# Antibody replacements at the surface of a Geobacillus YozE family protein

## Target and site

The target is a YozE family protein from Geobacillus. Its site spans several helices and a connecting loop, and the binder is an antibody Fv.

Target sequence: MARSFYRYLLRFRHGCEEDPIVRFANGAYDDHSFPKGSADYEELSGYLEVHSDYLESMVLFDELWEQFLHEA

Starting Fv: VH: EVQLQQSGAELVKPGSSVKISCKTSGDTLTSYAINWVKQSHGKSLEWIGNIITVFGLTRYNQKFKGKATLTVDKSSSTAYIQLNSLTSEDSAVYYCARQDDVDDDTGPQKLAYWGQGTTLTVSS VL: DIVMTQSPASLSASVGDTVTITCRASEFVENELTWYQQKQGGSPQLLVYAASNLADAVPSRFSGSGSGTQFSLKINRLQPEDFGTYYCQHDYKSTAAFGGGTKLEIK

Modelled complex:
Amino acid sequence: MARSFYRYLLRFRHGCEEDPIVRFANGAYDDHSFPKGSADYEELSGYLEVHSDYLESMVLFDELWEQFLHEA
Amino acid sequence: EVQLQQSGAELVKPGSSVKISCKTSGDTLTSYAINWVKQSHGKSLEWIGNIITVFGLTRYNQKFKGKATLTVDKSSSTAYIQLNSLTSEDSAVYYCARQDDVDDDTGPQKLAYWGQGTTLTVSS
Amino acid sequence: DIVMTQSPASLSASVGDTVTITCRASEFVENELTWYQQKQGGSPQLLVYAASNLADAVPSRFSGSGSGTQFSLKINRLQPEDFGTYYCQHDYKSTAAFGGGTKLEIK
Repeated sequence: MARSFYRYLLRFRHGCEEDPIVRFANGAYDDHSFPKGSADYEELSGYLEVHSDYLESMVLFDELWEQFLHEA
Repeated sequence: EVQLQQSGAELVKPGSSVKISCKTSGDTLTSYAINWVKQSHGKSLEWIGNIITVFGLTRYNQKFKGKATLTVDKSSSTAYIQLNSLTSEDSAVYYCARQDDVDDDTGPQKLAYWGQGTTLTVSS
Repeated sequence: DIVMTQSPASLSASVGDTVTITCRASEFVENELTWYQQKQGGSPQLLVYAASNLADAVPSRFSGSGSGTQFSLKINRLQPEDFGTYYCQHDYKSTAAFGGGTKLEIK
């Protein structure tokens, strides 16, 4: 129903693991605690600051977030 | 409706290069992947690679590294495959296909939209 | 590299038959297995994704099953429009590959 950042992020799973975007997508997919239904920037950024073994930097999240909003 | 329109058939000489286009209509190129698939005489499908359009992220079948280069022109919603150093073994139909939305619970790429195919013939 | 082995390579059957096509992966691919149908003269078309989910407008006489390394596509009550070639494809992690295909012909 509502668009979620998680579903947007999963589009990037099928790429080279050398890419930090691909690692983020696959890490989130394997993370059973990821807030899958969220479209709230503050909720997602707060989660990722604490639970982000697979996220190279918060800058990467912010770049993907901007693209997610552009495609809304 | 999303449609993928490929450029027309190509007849080329060995050693040359060719560039095949795949234009999206009914939607714009987005973060979805465009995949390229080869189908030779003898009929098997071979996955060449994919490109995720928004960041130009490429993934290649190792067999096709050096042979194929995938690019995208975001302004024209067109993806390209360039094939180099052509031999008769490159003669095939080449398809583009687009990823669709990923289901939360399943996660696999599904190629819901396919181009009509482009026949490449490499002959002397 | 993960190799997909389809069997049989070709199969003759009559309208009304039930047929089963198999696909084996050389390594674990979880459920990231997709089936495509290609009719003569046409492009491949999505049939089943994530091993068992039917794509839109695909008749319920098609069913996919399996996980890990062993997968099957079953077609019940075969119809004239079902003849063609079927391909499995994995897209697990960093690579993707098609199986060699199964040609389904009218007996």

All structures and outcomes here are computational predictions of the interface, not measurements. Numbering is sequential along each chain, H: and L: mark the heavy and light chains, and unprefixed residues belong to the target. Each mutant is made from, and compared with, the best design so far, called the template.

In the starting complex, CDR-H1 meets Tyr8, Arg11 and Glu71, and CDR-H2 covers the nonpolar Phe12, Ile21 and Leu64. Aspartates in CDR-H3 pair with Arg7 and Arg11, while both chains reach the loop bearing Arg13 and His14.

## Arg13 and the Phe12 patch

L:Glu32Tyr, in CDR-L1, is predicted to hurt binding severely. The glutamate forms a salt bridge with Arg13, which a neutral, bulky tyrosine cannot reproduce. The mutant has no reliable docked structure, so the importance of that charge pair is an inference.

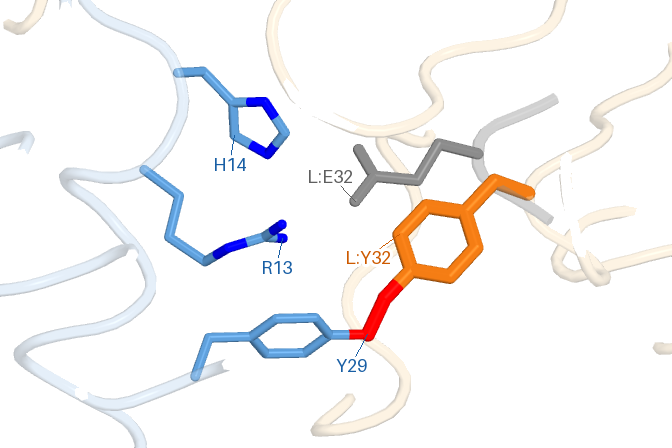
L:Glu32Tyr near Arg13, His14 and Tyr29, with the old side chain gray, the new one orange and target residues blue. Only one of the repeated predictions is pictured each time, with dashes for its possible hydrogen bonds; some don't hold up in repeat predictions, and the text doesn't count them.

For H:Ile52Ser + H:Val102Ala, the model expects binding to fall sharply. In the template, H:Ile52 of CDR-H2 packs against Phe12, and H:Val102 of CDR-H3 hydrogen-bonds to Arg7 through its backbone. Both replacements remove nonpolar bulk, but no trustworthy complex emerges, and their effects cannot be separated.

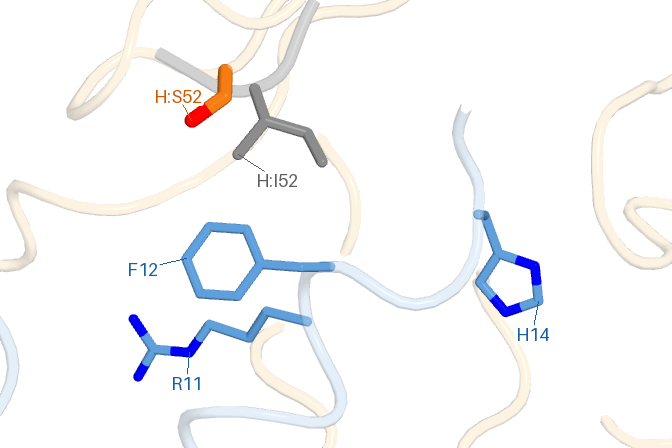
H:Ile52Ser near Arg11, Phe12 and His14.

The H:Val54Thr mutant outperforms the template in predicted binding. Threonine keeps valine's branched shape and its packing against Phe12 and Gln67, while its hydroxyl adds a hydrogen bond to Glu71. Framework H:Lys74 also gains a salt bridge to Glu71, although H:Ser31 loses a hydrogen bond there. A small polar side chain appears to suit this border between ring and carboxylate, and the mutant becomes the template.

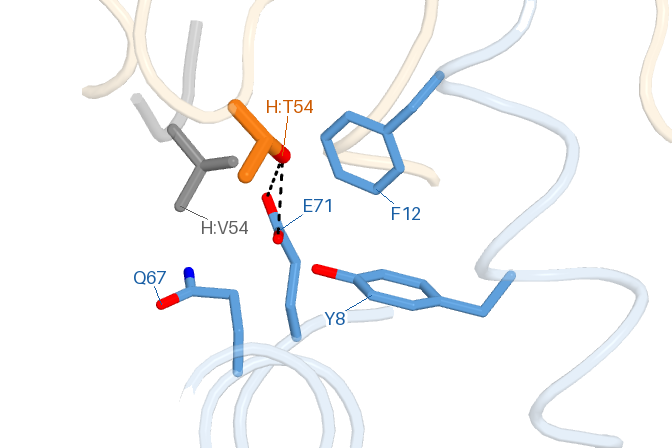
H:Val54Thr among Tyr8, Phe12, Gln67 and Glu71.

H:Thr54Met + H:Pro108Leu + H:Gln109His is predicted to weaken binding. Methionine retains Phe12 but gives up Gln67 and Glu71. In CDR-H3, H:Leu108 remains as peripheral as the proline, and H:His109 rests on Arg11 where glutamine rested on His14. The losses at H:54 are a plausible cause, though not an isolated one.

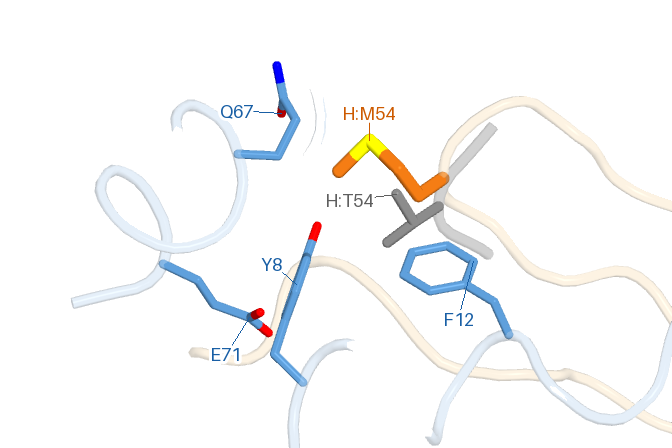
H:Thr54Met among Tyr8, Phe12, Gln67 and Glu71.

For H:Ile52Phe + H:Gly107Arg, modelled binding declines. Phenylalanine extends the Phe12 contact to Arg11 and His14, but H:Thr54 disengages from Glu71. The backbone hydrogen bond from H:Gly107 to Arg13 also disappears, leaving the new arginine only grazing that like-charged residue. Either replacement could be responsible.

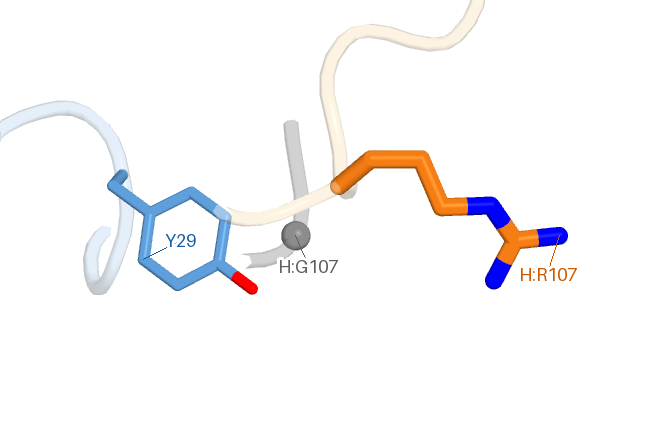
H:Gly107Arg near Tyr29.

## CDR-H1 and Glu71

The H:Ser31Thr + H:Gln109Leu mutant surpasses the template in computed binding. Serine lies against Arg11 and Glu71; threonine, with its extra methyl group, packs against Tyr8, Arg11 and Phe12 and hydrogen-bonds to Tyr8 and Glu71. H:Thr30 also bonds to Glu71, while H:Thr54 lets go of it, and H:Leu109 only brushes His14. The contacts point toward H:Thr31 without isolating it, and both replacements are carried forward.

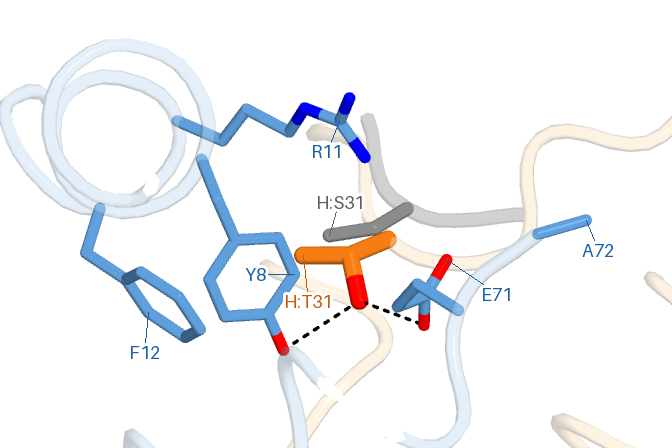
H:Ser31Thr among Tyr8, Arg11, Phe12, Glu71 and Ala72.

H:Thr30Lys + H:Pro108Tyr + L:Glu30Lys is predicted to strengthen binding. H:Lys30 trades threonine's hydrogen bonds to Glu71 for packing, placing a positive charge near that acid. H:Tyr108 makes no lasting contact, and L:Lys30 only skims Tyr29. Elsewhere, H:Thr54 regains its bond to Glu71, H:Asp101 pairs with Arg7, and H:Leu57 reaches Asp19. The benefit may therefore be indirect, and all three replacements enter the template.

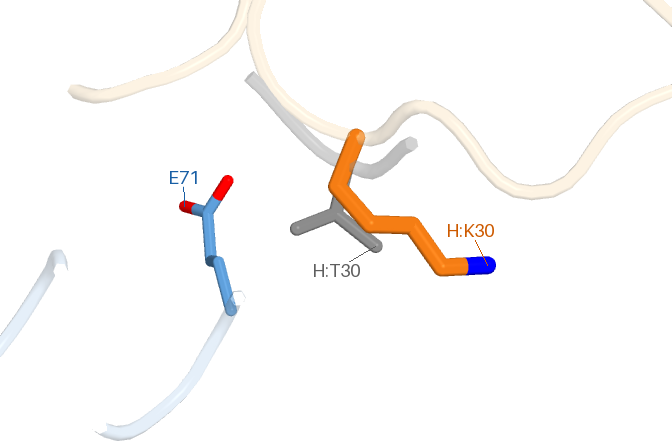
H:Thr30Lys beside Glu71.

For H:Thr31Ser + H:Thr54Val + H:Thr106Asp, the model expects a large loss of binding. H:Ser31 remains well hydrogen-bonded but no longer packs against Arg11, and H:Val54 keeps only Gln67. In CDR-H3, H:Asp106 loses threonine's backbone bond to Tyr29. The salt bridges from H:Lys74 to Glu71 and H:Asp101 to Arg7 vanish too. Two replacements undo parts of earlier improvements, but the cost cannot be apportioned.

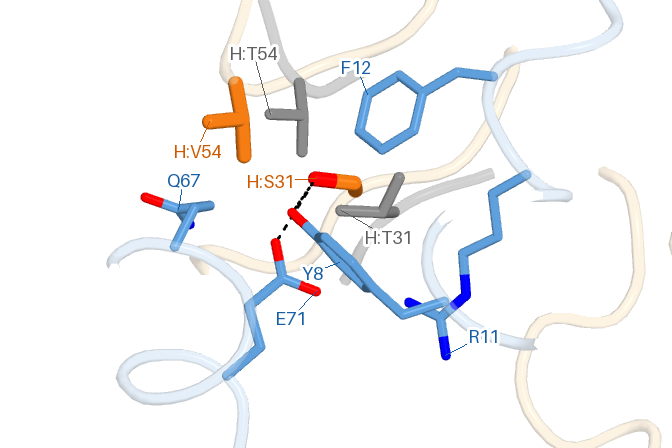
H:Thr31Ser + H:Thr54Val among Tyr8, Arg11, Phe12, Gln67 and Glu71.

## CDR-H2 and the His14 loop

The H:Arg59Asn mutant parallels the template in predicted binding. Arginine lies along His14, Gly15 and Cys16. The shorter asparagine still packs against Gly15 and Cys16 and hydrogen-bonds to the backbone of His14 and Gly15, while H:Gln99 loses its bond to His14. A positive charge seems dispensable here, and the template is unchanged.

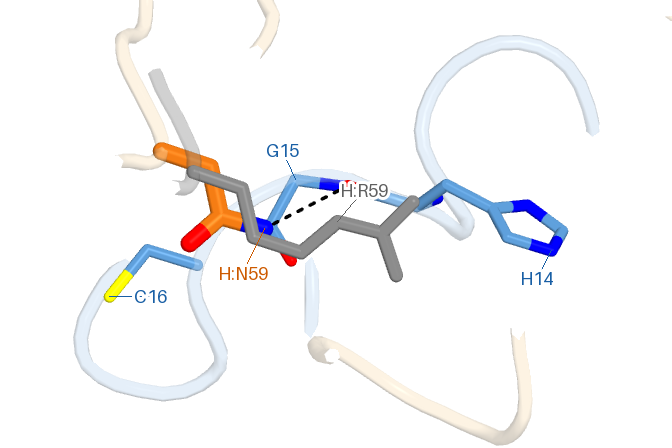
H:Arg59Asn beside His14, Gly15 and Cys16.

H:Thr54Asp is predicted to impair binding. Aspartate keeps Phe12 and finds a hydrogen bond to Tyr8, but loses the Gln67 packing and the bond to Glu71. Its carboxylate probably repels Glu71, so polarity alone does not appear sufficient at this position.

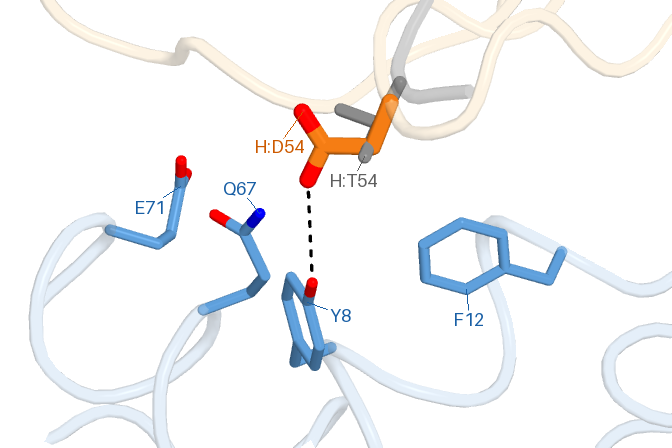
H:Thr54Asp among Tyr8, Phe12, Gln67 and Glu71.

For H:Thr58Asn + H:Arg59Leu + H:Thr106Gln, computed binding drops steeply. The Fv shifts on the target, and H:58 stays marginal. H:Leu59 makes only glancing contacts in place of arginine's packing along the loop. H:Gln106 bonds to Arg13 and Tyr29, but H:Thr31 leaves Arg11 and Phe12, and H:Asn50 loses the His14 backbone. These local gains seem not to offset the wider rearrangement, whose cause is unresolved.

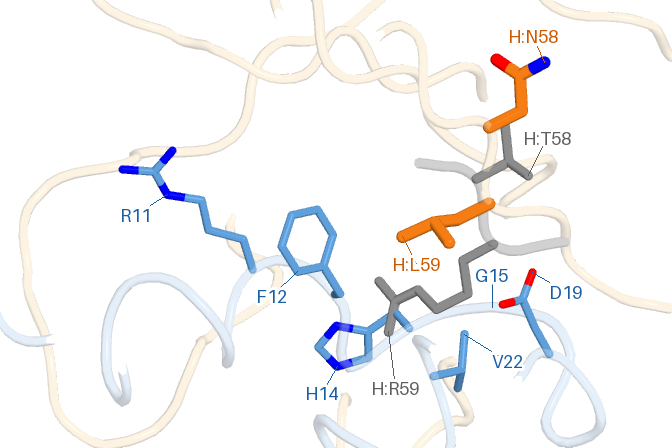
H:Arg59Leu + H:Thr58Asn near Arg11, Phe12, His14, Gly15, Asp19 and Val22, with the old binder superimposed on the new pose.

The H:Thr54Ile + H:Thr58Ser mutant underperforms the template in modelled binding. Isoleucine preserves packing against Phe12 and Gln67 but has no hydroxyl for Glu71, and the H:Lys74 salt bridge to that residue is also lost. H:58 only brushes Cys16 before and after, making H:Ile54 the likelier cause.

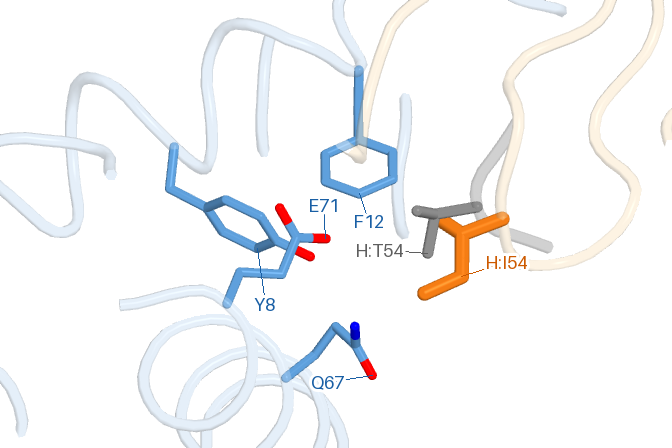
H:Thr54Ile among Tyr8, Phe12, Gln67 and Glu71.

H:Ile52Phe + H:Leu57Ile + L:Ala96Thr is predicted to reduce binding. H:Phe52 spreads from Phe12 to Arg11, His14 and Gly15, and H:Ile57 adds Phe12 to leucine's contacts with Asp19 and Ile21. L:96, in CDR-L3, stays clear of the target. Meanwhile, H:Thr54 loses both Phe12 and its bond to Glu71. Crowding around Phe12 is possible, but no single replacement is implicated.

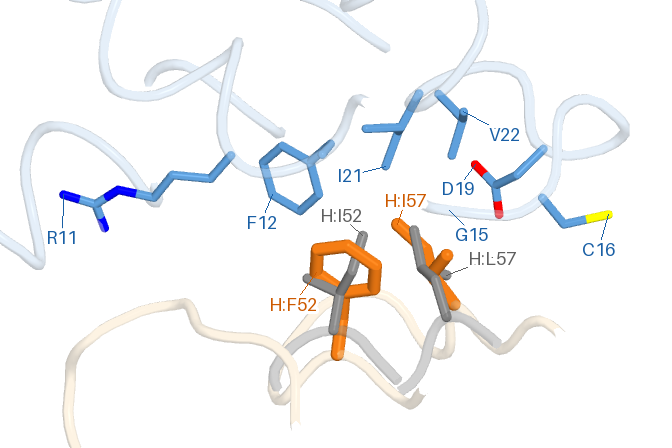
H:Leu57Ile + H:Ile52Phe near Arg11, Phe12, Gly15, Cys16, Asp19, Ile21 and Val22.

For H:Ile52Phe + H:Gln99Asn, the model expects binding to hold. Phenylalanine covers Phe12, His14 and Gly15. The shortened H:Asn99 in CDR-H3 no longer bonds to His14, but L:Glu32 now does. The ring can thus be accommodated at H:52, although none of the mutants carrying it improves on the template, which stays as it is.

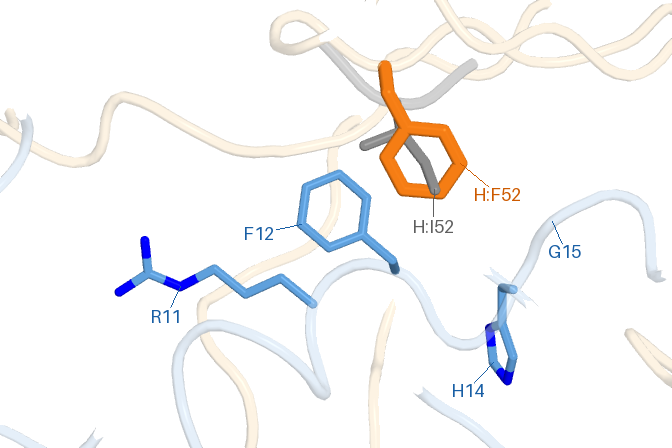
H:Ile52Phe among Arg11, Phe12, His14 and Gly15.

The H:Arg59Phe mutant falls short of the template in predicted binding. The ring keeps Gly15 and Cys16 but loses His14. Farther away, H:Phe55 leaves Phe12, and H:Asp101 loses its salt bridges to Arg7 and Arg11. Together with the asparagine and leucine mutants, this suggests that the loop's exposed backbone prefers a polar partner.

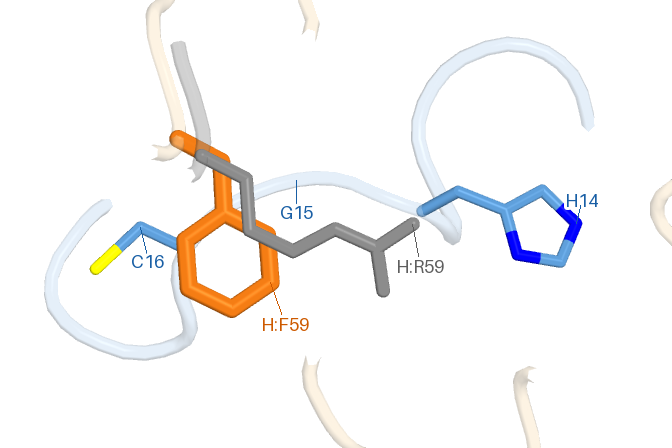
H:Arg59Phe beside His14, Gly15 and Cys16.

## The CDR-H1 and CDR-H2 flanks

H:Thr31Trp is predicted to damage binding badly. Threonine fits against Arg11 and Phe12 while bonding to Glu71, whereas tryptophan holds no stable contact with the target. H:Lys74 also releases Glu71, and H:Asp101 and H:Val102 lose their bonds to Arg7. The indole is probably too large for a space that admits serine or threonine.

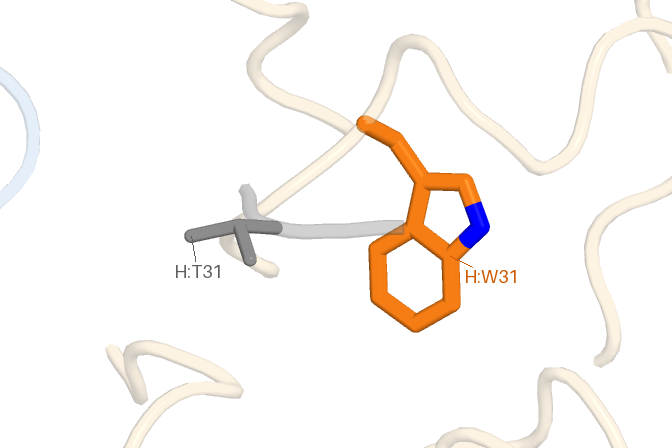
H:Thr31Trp with the old binder superimposed on the new pose and no target residue near enough to draw.

For H:Leu57Ile alone, computed binding is essentially unchanged. Isoleucine keeps Asp19 and Ile21 and adds Phe12 and Val22, while H:Thr58 gains a backbone hydrogen bond with Cys16. Either aliphatic isomer seems to serve this largely nonpolar patch, and the added contacts bring no evident advantage. The template keeps leucine.

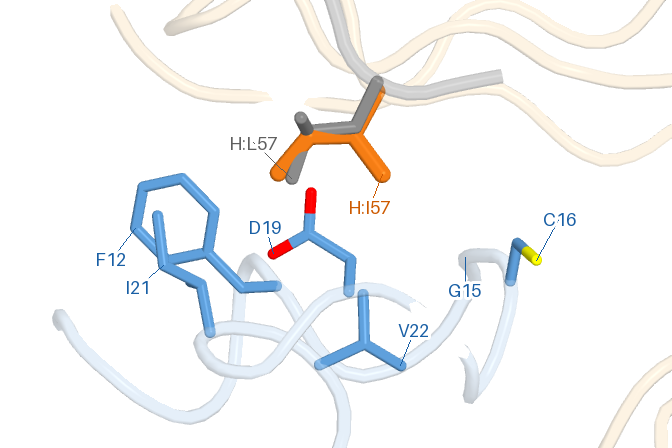
H:Leu57Ile near Phe12, Gly15, Cys16, Asp19, Ile21 and Val22.

The H:Lys30Arg mutant matches the template in predicted binding. Lysine packs against Glu71, whereas arginine keeps the charge but only grazes it. Close packing at this position appears to matter little, and lysine is retained.

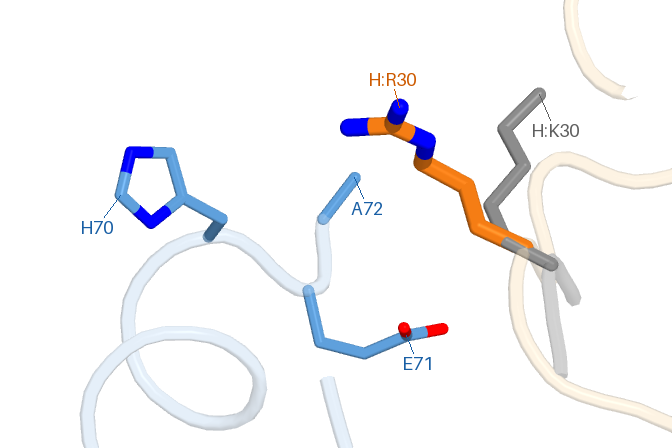
H:Lys30Arg near His70, Glu71 and Ala72.

## The whole interface

The best design carries H:Thr30Lys + H:Ser31Thr + H:Val54Thr + H:Pro108Tyr + H:Gln109Leu + L:Glu30Lys. It is predicted to bind far better than the starting Fv, through a confidently modelled interface.

Final Fv: VH: EVQLQQSGAELVKPGSSVKISCKTSGDTLKTYAINWVKQSHGKSLEWIGNIITTFGLTRYNQKFKGKATLTVDKSSSTAYIQLNSLTSEDSAVYYCARQDDVDDDTGYLKLAYWGQGTTLTVSS VL: DIVMTQSPASLSASVGDTVTITCRASEFVKNELTWYQQKQGGSPQLLVYAASNLADAVPSRFSGSGSGTQFSLKINRLQPEDFGTYYCQHDYKSTAAFGGGTKLEIK

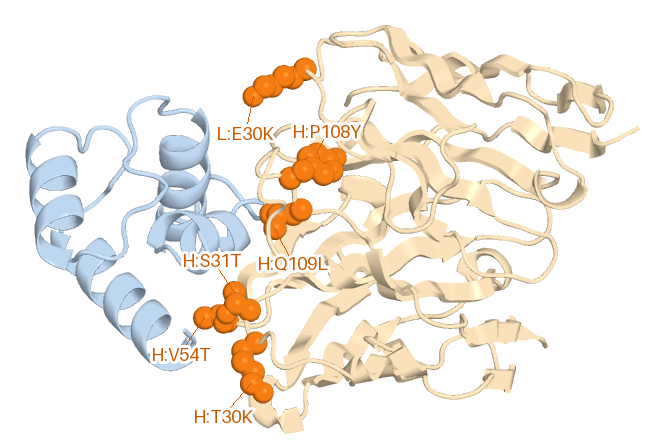
The final complex, with the target pale blue, the binder pale orange and side chains that differ from the start as orange spheres.

The predictions favor small, hydroxyl-bearing side chains where Phe12 meets Glu71. Threonine at H:31 and H:54 packs against the ring and bonds to the acid, with H:Lys74 and a basic H:30 nearby. Only at H:54 is threonine's benefit shown by a single replacement. Beside these positions, H:Ile52, H:Phe55 and leucine or isoleucine at H:57 provide nonpolar cover for Phe12 and Ile21.

The target's arginines call for acids: H:Asp101 and H:Asp104 face Arg7, H:Asp101 also faces Arg11, and L:Glu32 faces Arg13. The His14 loop suits polar partners, including H:Asn50, L:Asp91 and arginine or asparagine at H:59.

The predictions disfavor tryptophan at H:31, aspartate at H:54, phenylalanine at H:59 and tyrosine in place of L:Glu32. On the weaker evidence of combined mutants, they also argue against a purely nonpolar H:54, shrinking H:Ile52 and H:Val102 together, and replacing H:Thr106.